# A minibinder for the UPF0102 protein COU91_01690

Let's begin with a histidine, the only one in our binding site. It sits on a target helix, offering a ring that can both pack and hydrogen-bond. The target is the UPF0102 protein COU91_01690, from unclassified Saccharibacteria.

Here is its sequence: MKTTARGNQAETAVAQQLAHEGYEIIAQNWKTSRCEIDVVARKRGIVYFVEVKYRGSMAQGTGLDYITPSKLRRLHFSARVWNQHHGWEGDWRILAAAVTTDGQDYIVQEIIELE

And here is our starting 94-residue minibinder: DPEEILRRIRRLLIRANYAAYRLEEASSSGSSSSERRSLRRAIRRLMRKLRRVASEARRSASPEERAHFRRELRRYARYLPEYLGDDELRALLR

Backbone model:
């Protein structure tokens, strides 16, 4: 089974939950030659750059166990590139989201906002 | 609950690591001393919270759970050298 397909479904689950909570989803899987951002969202004048991590089993702990220190640093760099590319000079934040499955649905376990 | 304690520890470490990265970026980019001081204060606040949660973990955690806690702290120590040096790490793991 393709891990990329499950990663894309996890990103969609996070985007759907954010949209339900009143975020506008600007982009999913935004890429350049050097940058990748899983989800870009906006709410109340703030842009949010989201790192999504999926684990296929609850027995292996939460998805946040697998968000590495270097991954967040790379996301910060990518966020600055996105802002420059789109001329965004307003407030922005990083979100880290953990996703798992109960066998039928993708479950967003946790979203934390980084300042 | 040991699992919840580990989640709280992870959240604090993730936030502290990101703040430390921002401090490195601010220092190399010539940002204001006010911004750098604010980031240092934020990291110190997160480390104080981590110490409180670690104390709670020591009271309630099994040897296996404490080993998991130690692995998480070591995973982040290289990114937080001014805040998780050898002495600080040993104190938190005790």
């Amino acid at each position: 089974m393709k891990t990329t397909a499950r990663g894309n479904q996890a990103e969609t689950a996070v985007a759907q939950q954010l949209a339900h909570e009143g975020y506008e989803i600007i982009a999913q899987n935004w890429k350049t030659s050097r940058c990748e951002i899983d989800v870009v969202a906006r709410k109340r004048g703030i842009v949010y750059f989201v790192e999504v991590k999926y684990r296929g089993s609850m027995a292996q702990g939460t998805g946040l166990d697998y968000i590495t220190p270097s991954k967040l640093r790379r996301l910060h760099f990518s966020a600055r590139v996105w802002n420059q590319h789109h001329g965004w000079e307003g407030d922005w934040r990083i979100l880290a989201a953990a996703v798992t499955t109960d066998g039928q649905d993708y479950i967003v376990q946790e979203i934390i906002e980084l300042e | 609950d040991p699992e919840e304690i580990l989640r709280r520890i992870r959240r604090l470490l993730i936030r502290a690591n990101y703040a430390a990265y921002r401090l490195e970026e601010a220092s190399s980019s010539g940002s204001s001393s006010s911004e750098r001081r604010s980031l240092r204060r934020a990291i110190r606040r997160l480390m104080r919270k981590l110490r409180r949660v670690a104390s709670e973990a020591r009271r309630s955690a099994s040897p296996e759970e404490r080993a998991h806690f130690r692995r998480e702290l070591r995973r982040y120590a290289r990114y937080l050298p001014e805040y998780l040096g050898d002495d600080e790490l040993r104190a938190l793991l005790r």

Every structure and binding effect I describe is a model prediction, not an experimental finding.

The binder's first helix lies against the target's helix, loop and strand residues, while its third helix adds contacts near target Asp65 and Pro69. We compare each candidate with the current lead, the best design so far.

## Glu24→Ser and Tyr79→Gln

Introduced into this binder, Glu24→Ser with Tyr79→Gln is predicted to be a neutral change for binding. Binder position 24 loses its salt bridge to target Arg73, and position 79 trades target Pro69 for Tyr66. The pose shifts, costing binder Glu25 its polar contacts but giving binder Asn17 and Tyr76 new ones, which may compensate. We keep the starting design.

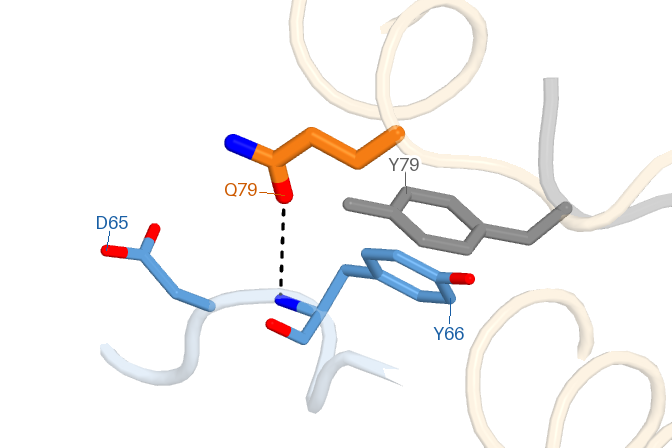
Tyr79→Gln near target Asp65 and Tyr66, with the old binder laid onto the new pose, the old side chain gray, the new orange and target residues blue. These views use one predicted model apiece and draw its polar contacts as dashes; some don't hold up in repeat predictions, and the text doesn't count them.

## Arg11→Tyr and Ile14→Trp

In silico, Arg11→Tyr with Ile14→Trp should sharply lower affinity for the target. In the current lead, Arg11 pairs with target Glu110, and Ile14 rests against target Leu64 and Leu114. The candidate cannot be placed reliably. Perhaps the large rings crowd this surface, but we cannot blame either alone.

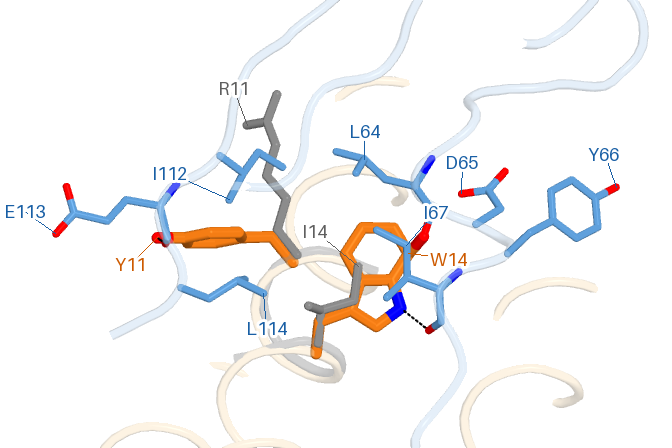
Arg11→Tyr and Ile14→Trp near target Leu64, Ile112 and Leu114.

## Tyr79→Trp

The modelled interface after Tyr79→Trp is plausibly as stable as before. Either ring lies against target Pro69, so the larger one seems to add nothing. Tyrosine stays.

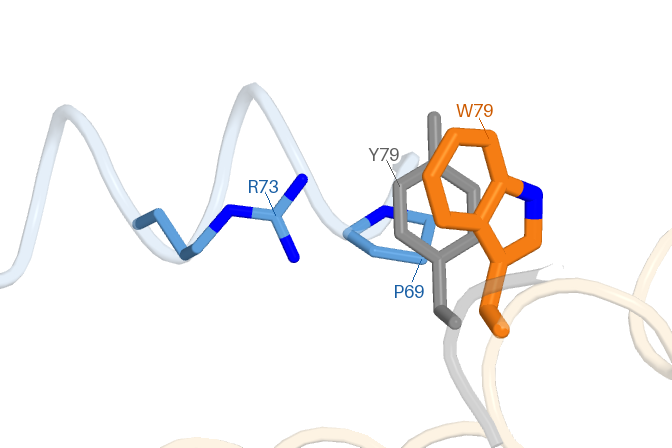
Tyr79→Trp beside target Pro69 and Arg73.

## Arg15→Lys and Tyr18→Val

Swap in Arg15→Lys and Tyr18→Val, and we end up with a predicted much weaker binder. Binder Arg15 only grazes the target, whereas binder Tyr18 hydrogen-bonds to target His76 and packs against Ile94, Leu114 and Glu115. No dependable pose emerges. I suspect valine's short reach, though this pair cannot prove it.

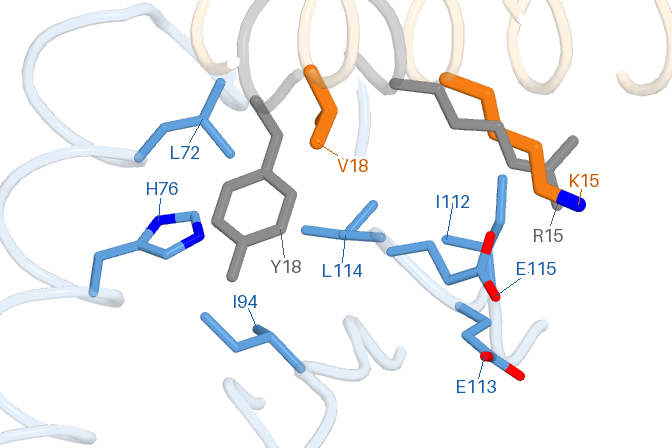
Arg15→Lys and Tyr18→Val near target His76, Ile94 and Leu114.

## Tyr18→Met

Introducing Tyr18→Met is expected to lower binding to the target greatly. Now binder position 18 changes alone, and the binding mode again becomes uncertain. Methionine is hydrophobic, but it lacks the flat ring and the hydroxyl that probably suit target His76.

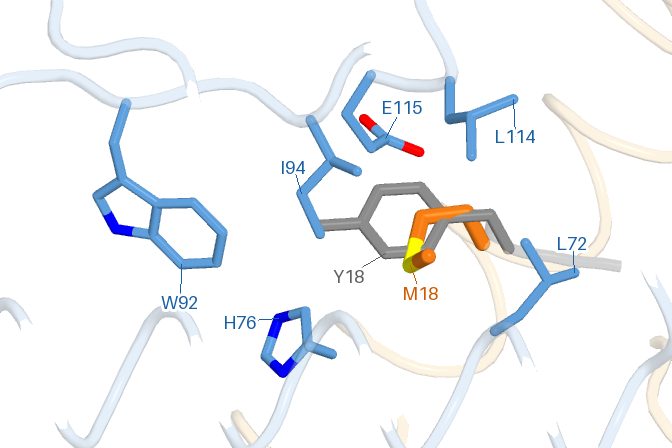
Tyr18→Met among target Leu72, His76, Ile94 and Leu114.

## Tyr21→Phe

Introduced into this binder, Tyr21→Phe is a predicted improvement for binding. The ring keeps its contacts with target Arg73 and His76 and adds Leu72. Without the hydroxyl, it may settle more comfortably against that nonpolar side chain. This candidate becomes the current lead.

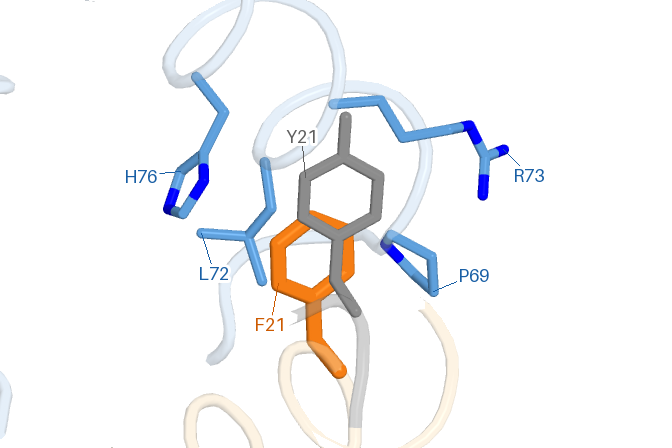
Tyr21→Phe beside target Pro69, Leu72, Arg73 and His76.

## Arg11→Ala

In silico, Arg11→Ala should not appreciably alter affinity. The salt bridge to target Glu110 disappears, while alanine still touches target Ile112. That bridge looks dispensable, but with nothing gained we keep arginine.

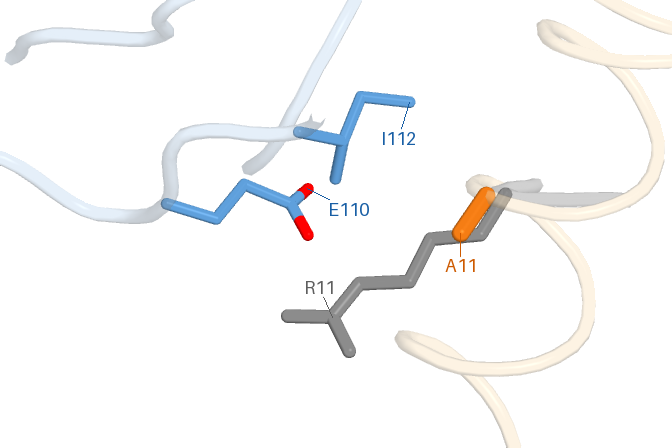
Arg11→Ala near target Glu110 and Ile112.

## Arg10→Trp and Tyr18→Leu

The modelled interface after Arg10→Trp and Tyr18→Leu is plausibly far less stable. In the current lead, Arg10 merely brushes the target, while Tyr18 holds its hydrogen bond to target His76. The candidate finds no convincing placement. That fits a need for tyrosine, although tryptophan may also hurt.

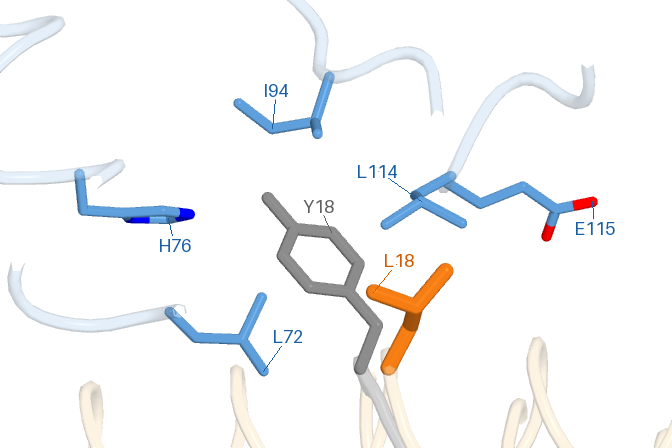
Tyr18→Leu laid onto the earlier design's pose, near target His76, Ile94 and Leu114.

## Arg75→Lys

Swap in Arg75→Lys, and the candidate is expected to bind much like the current lead. Lysine preserves both the positive charge and the salt bridge to target Asp65. We do not carry it forward.

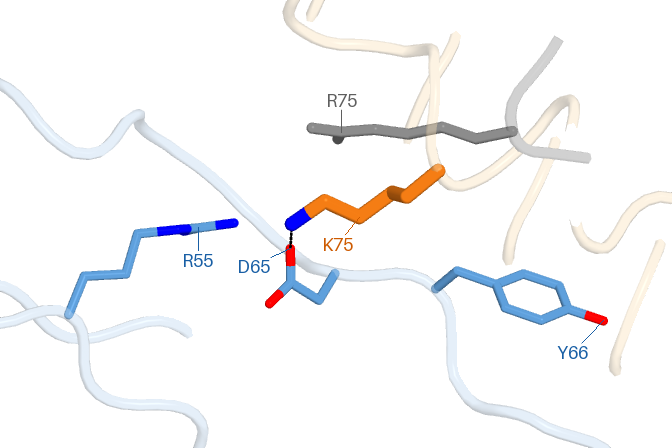
Arg75→Lys near target Arg55, Asp65 and Tyr66.

## Ile14→His and Arg75→Gln

Introducing Ile14→His with Arg75→Gln is predicted to raise binding to the target. Binder His14 still meets target Leu64, now hydrogen-bonding to its backbone, and also reaches target Ile67 and Ile112. Binder Gln75 gives up the salt bridge to target Asp65.

Notice the neighbours, too. Binder Arg10 replaces Arg11 as the partner of target Glu110, binder Phe21 reaches target Pro69, and binder Arg22 exchanges its backbone hydrogen bond with target Glu115 for a salt bridge. Histidine's mix of packing and polarity is an attractive explanation, but the credit belongs to the pair. Both substitutions join the current lead.

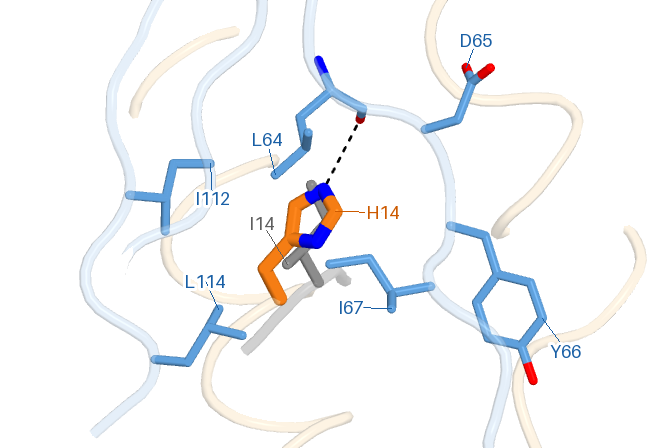
Ile14→His among target Leu64, Asp65, Ile67 and Ile112.

## Arg10→His and Glu25→Asp

Introduced into this binder, Arg10→His with Glu25→Asp is a large predicted setback for binding. In the current lead, Arg10 bridges to target Glu110 and Glu25 to target Arg73. Both replacements are shorter, and histidine is mostly uncharged, so both bridges may fail. Without a trustworthy pose, that remains an inference.

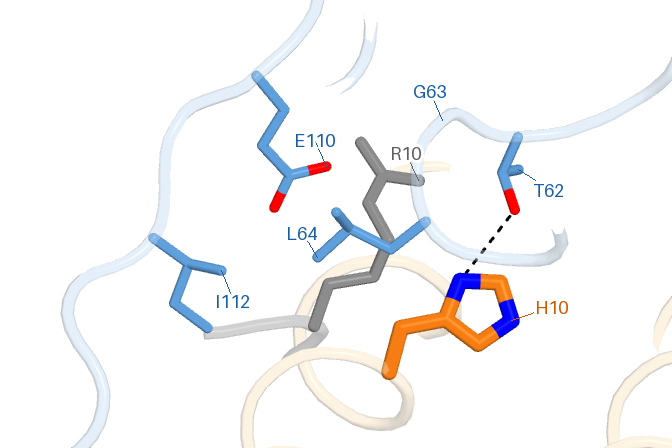
Arg10→His near target Gly63, Glu110 and Ile112.

## Phe21→Leu

In silico, Phe21→Leu should lower affinity dramatically. The binder's ring spans target Pro69, Leu72, Arg73 and His76, and with leucine the complex is no longer well defined. Hydrophobicity alone seems insufficient here; the broad aromatic face probably matters.

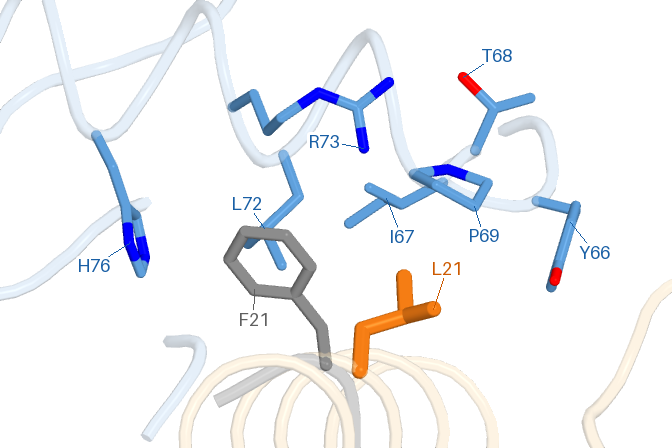
Phe21→Leu beside target Pro69, Leu72, Arg73 and His76.

## Ala42→Arg

The modelled interface after Ala42→Arg is plausibly more stable. Alanine, on the binder's second helix, makes no lasting target contact. Arginine reaches across to form a salt bridge with Glu115, the last residue of the target chain, so length and positive charge likely explain the gain. We carry it forward.

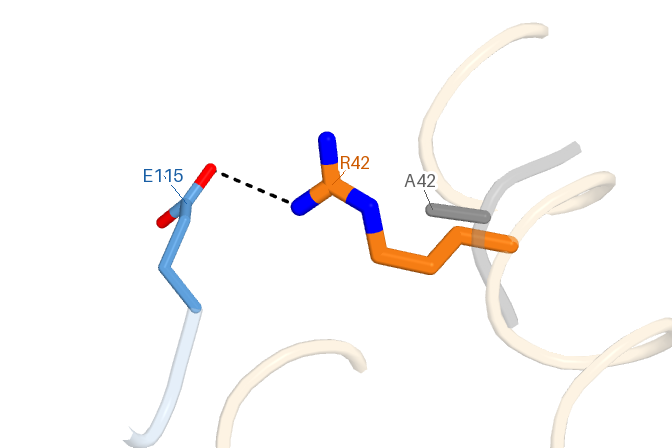
Ala42→Arg with target Glu115.

## Arg15→Lys

Swap in Arg15→Lys alone, and predicted binding ends up about level with the current lead. Lysine keeps the hydrogen bond to the backbone of target Glu113, and trades packing against target Leu114 for a backbone bond to Glu115. This points toward valine as the trouble in the earlier pair, although the background has since changed. Arginine stays.

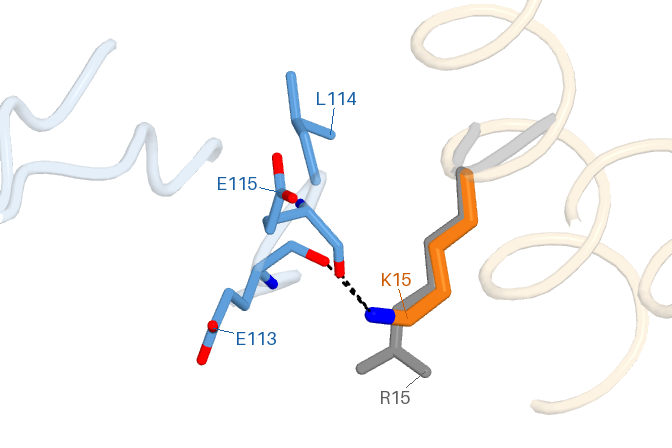
Arg15→Lys along target Glu113, Leu114 and Glu115.

## Arg10→Lys

Introducing Arg10→Lys is expected to lower binding to the target. Arginine pairs with target Glu110, whereas lysine bonds to the backbone of target Thr62 and sits near target Arg55, where like charges may repel. Binder Arg11 takes over the bridge, but binder Asn17 and Phe21 lose their packing against target Tyr66 and Pro69, respectively. We keep arginine.

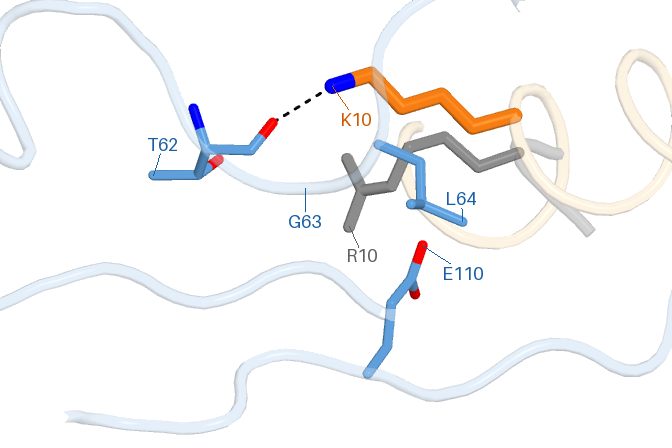
Arg10→Lys near target Thr62, Gly63, Leu64 and Glu110.

## Tyr79→Val

Introduced into this binder, Tyr79→Val is computed to be neutral for binding. Tyrosine by now leans on target Tyr66, and the much smaller valine does likewise, so a ring seems unnecessary. The current lead is unchanged.

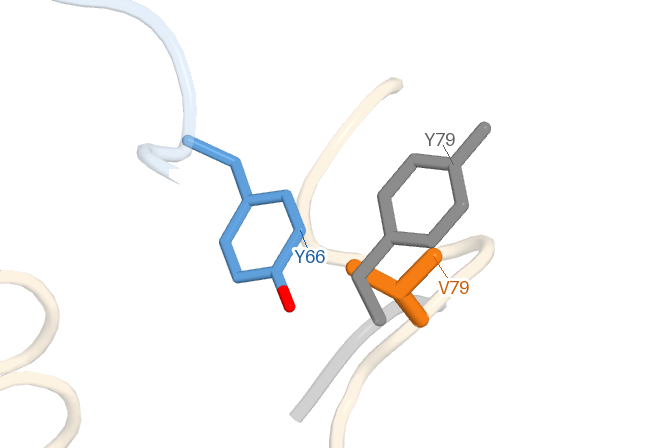
Tyr79→Val beside target Tyr66.

## His14→Tyr

In silico, His14→Tyr should lower affinity for the target. Both side chains hydrogen-bond to the backbone of target Asp65, and tyrosine packs more widely, reaching target Ala96 and Leu114. Elsewhere, binder Tyr76 gains a hydrogen bond and binder Glu72 loses touch with target Gly61. These contacts do not readily explain the decline. Histidine stays.

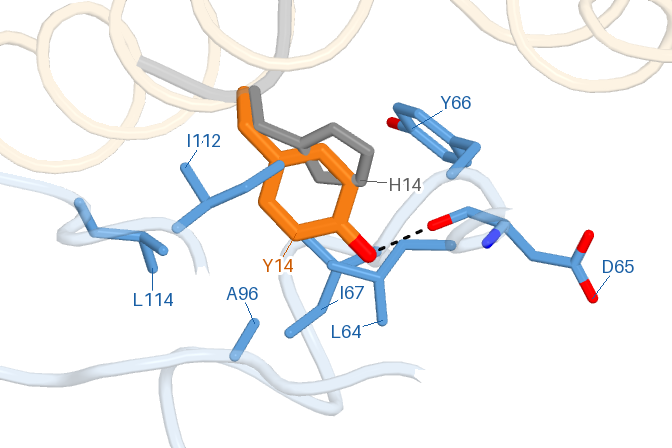
His14→Tyr among target Leu64, Asp65, Ile67, Ala96, Ile112 and Leu114.

## What this target wants

Our best design carries Ile14→His, Tyr21→Phe, Ala42→Arg and Arg75→Gln. It is predicted to bind far better than the start, with a confidently modelled interface.

Here is its sequence: DPEEILRRIRRLLHRANYAAFRLEEASSSGSSSSERRSLRRRIRRLMRKLRRVASEARRSASPEERAHFRRELRQYARYLPEYLGDDELRALLR

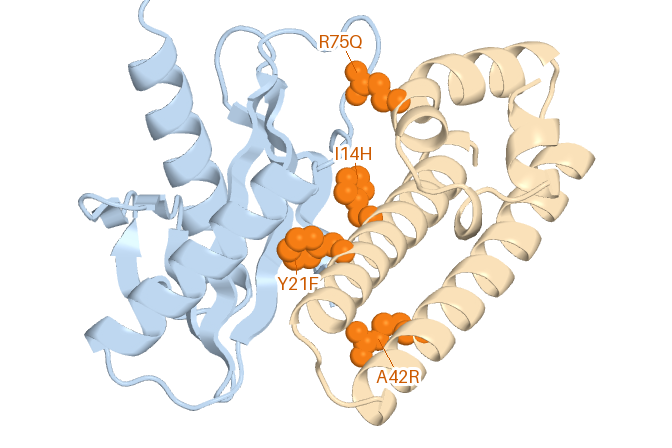
The final complex, with the target pale blue, the binder pale orange and side chains that differ from the start as orange spheres.

So what do the predictions favor? The binder's first helix carries the interface, with two aromatic rings against target His76: tyrosine at position 18 and phenylalanine at 21. At binder position 14 they favor histidine, introduced alongside Gln75, which packs against nonpolar side chains while bonding to the target's loop backbone.

Around that core, they favor charged side chains with enough reach: binder Arg10 for target Glu110, and binder Arg42 for target Glu115. The binder's Arg22 and Glu25 also form salt bridges, though neither is tested alone. Binder positions 11, 15, 75 and 79 look more forgiving.

The predictions argue against aliphatic replacements at binder positions 18 and 21, against shortening Arg10, even to lysine, and against rings larger than histidine at position 14.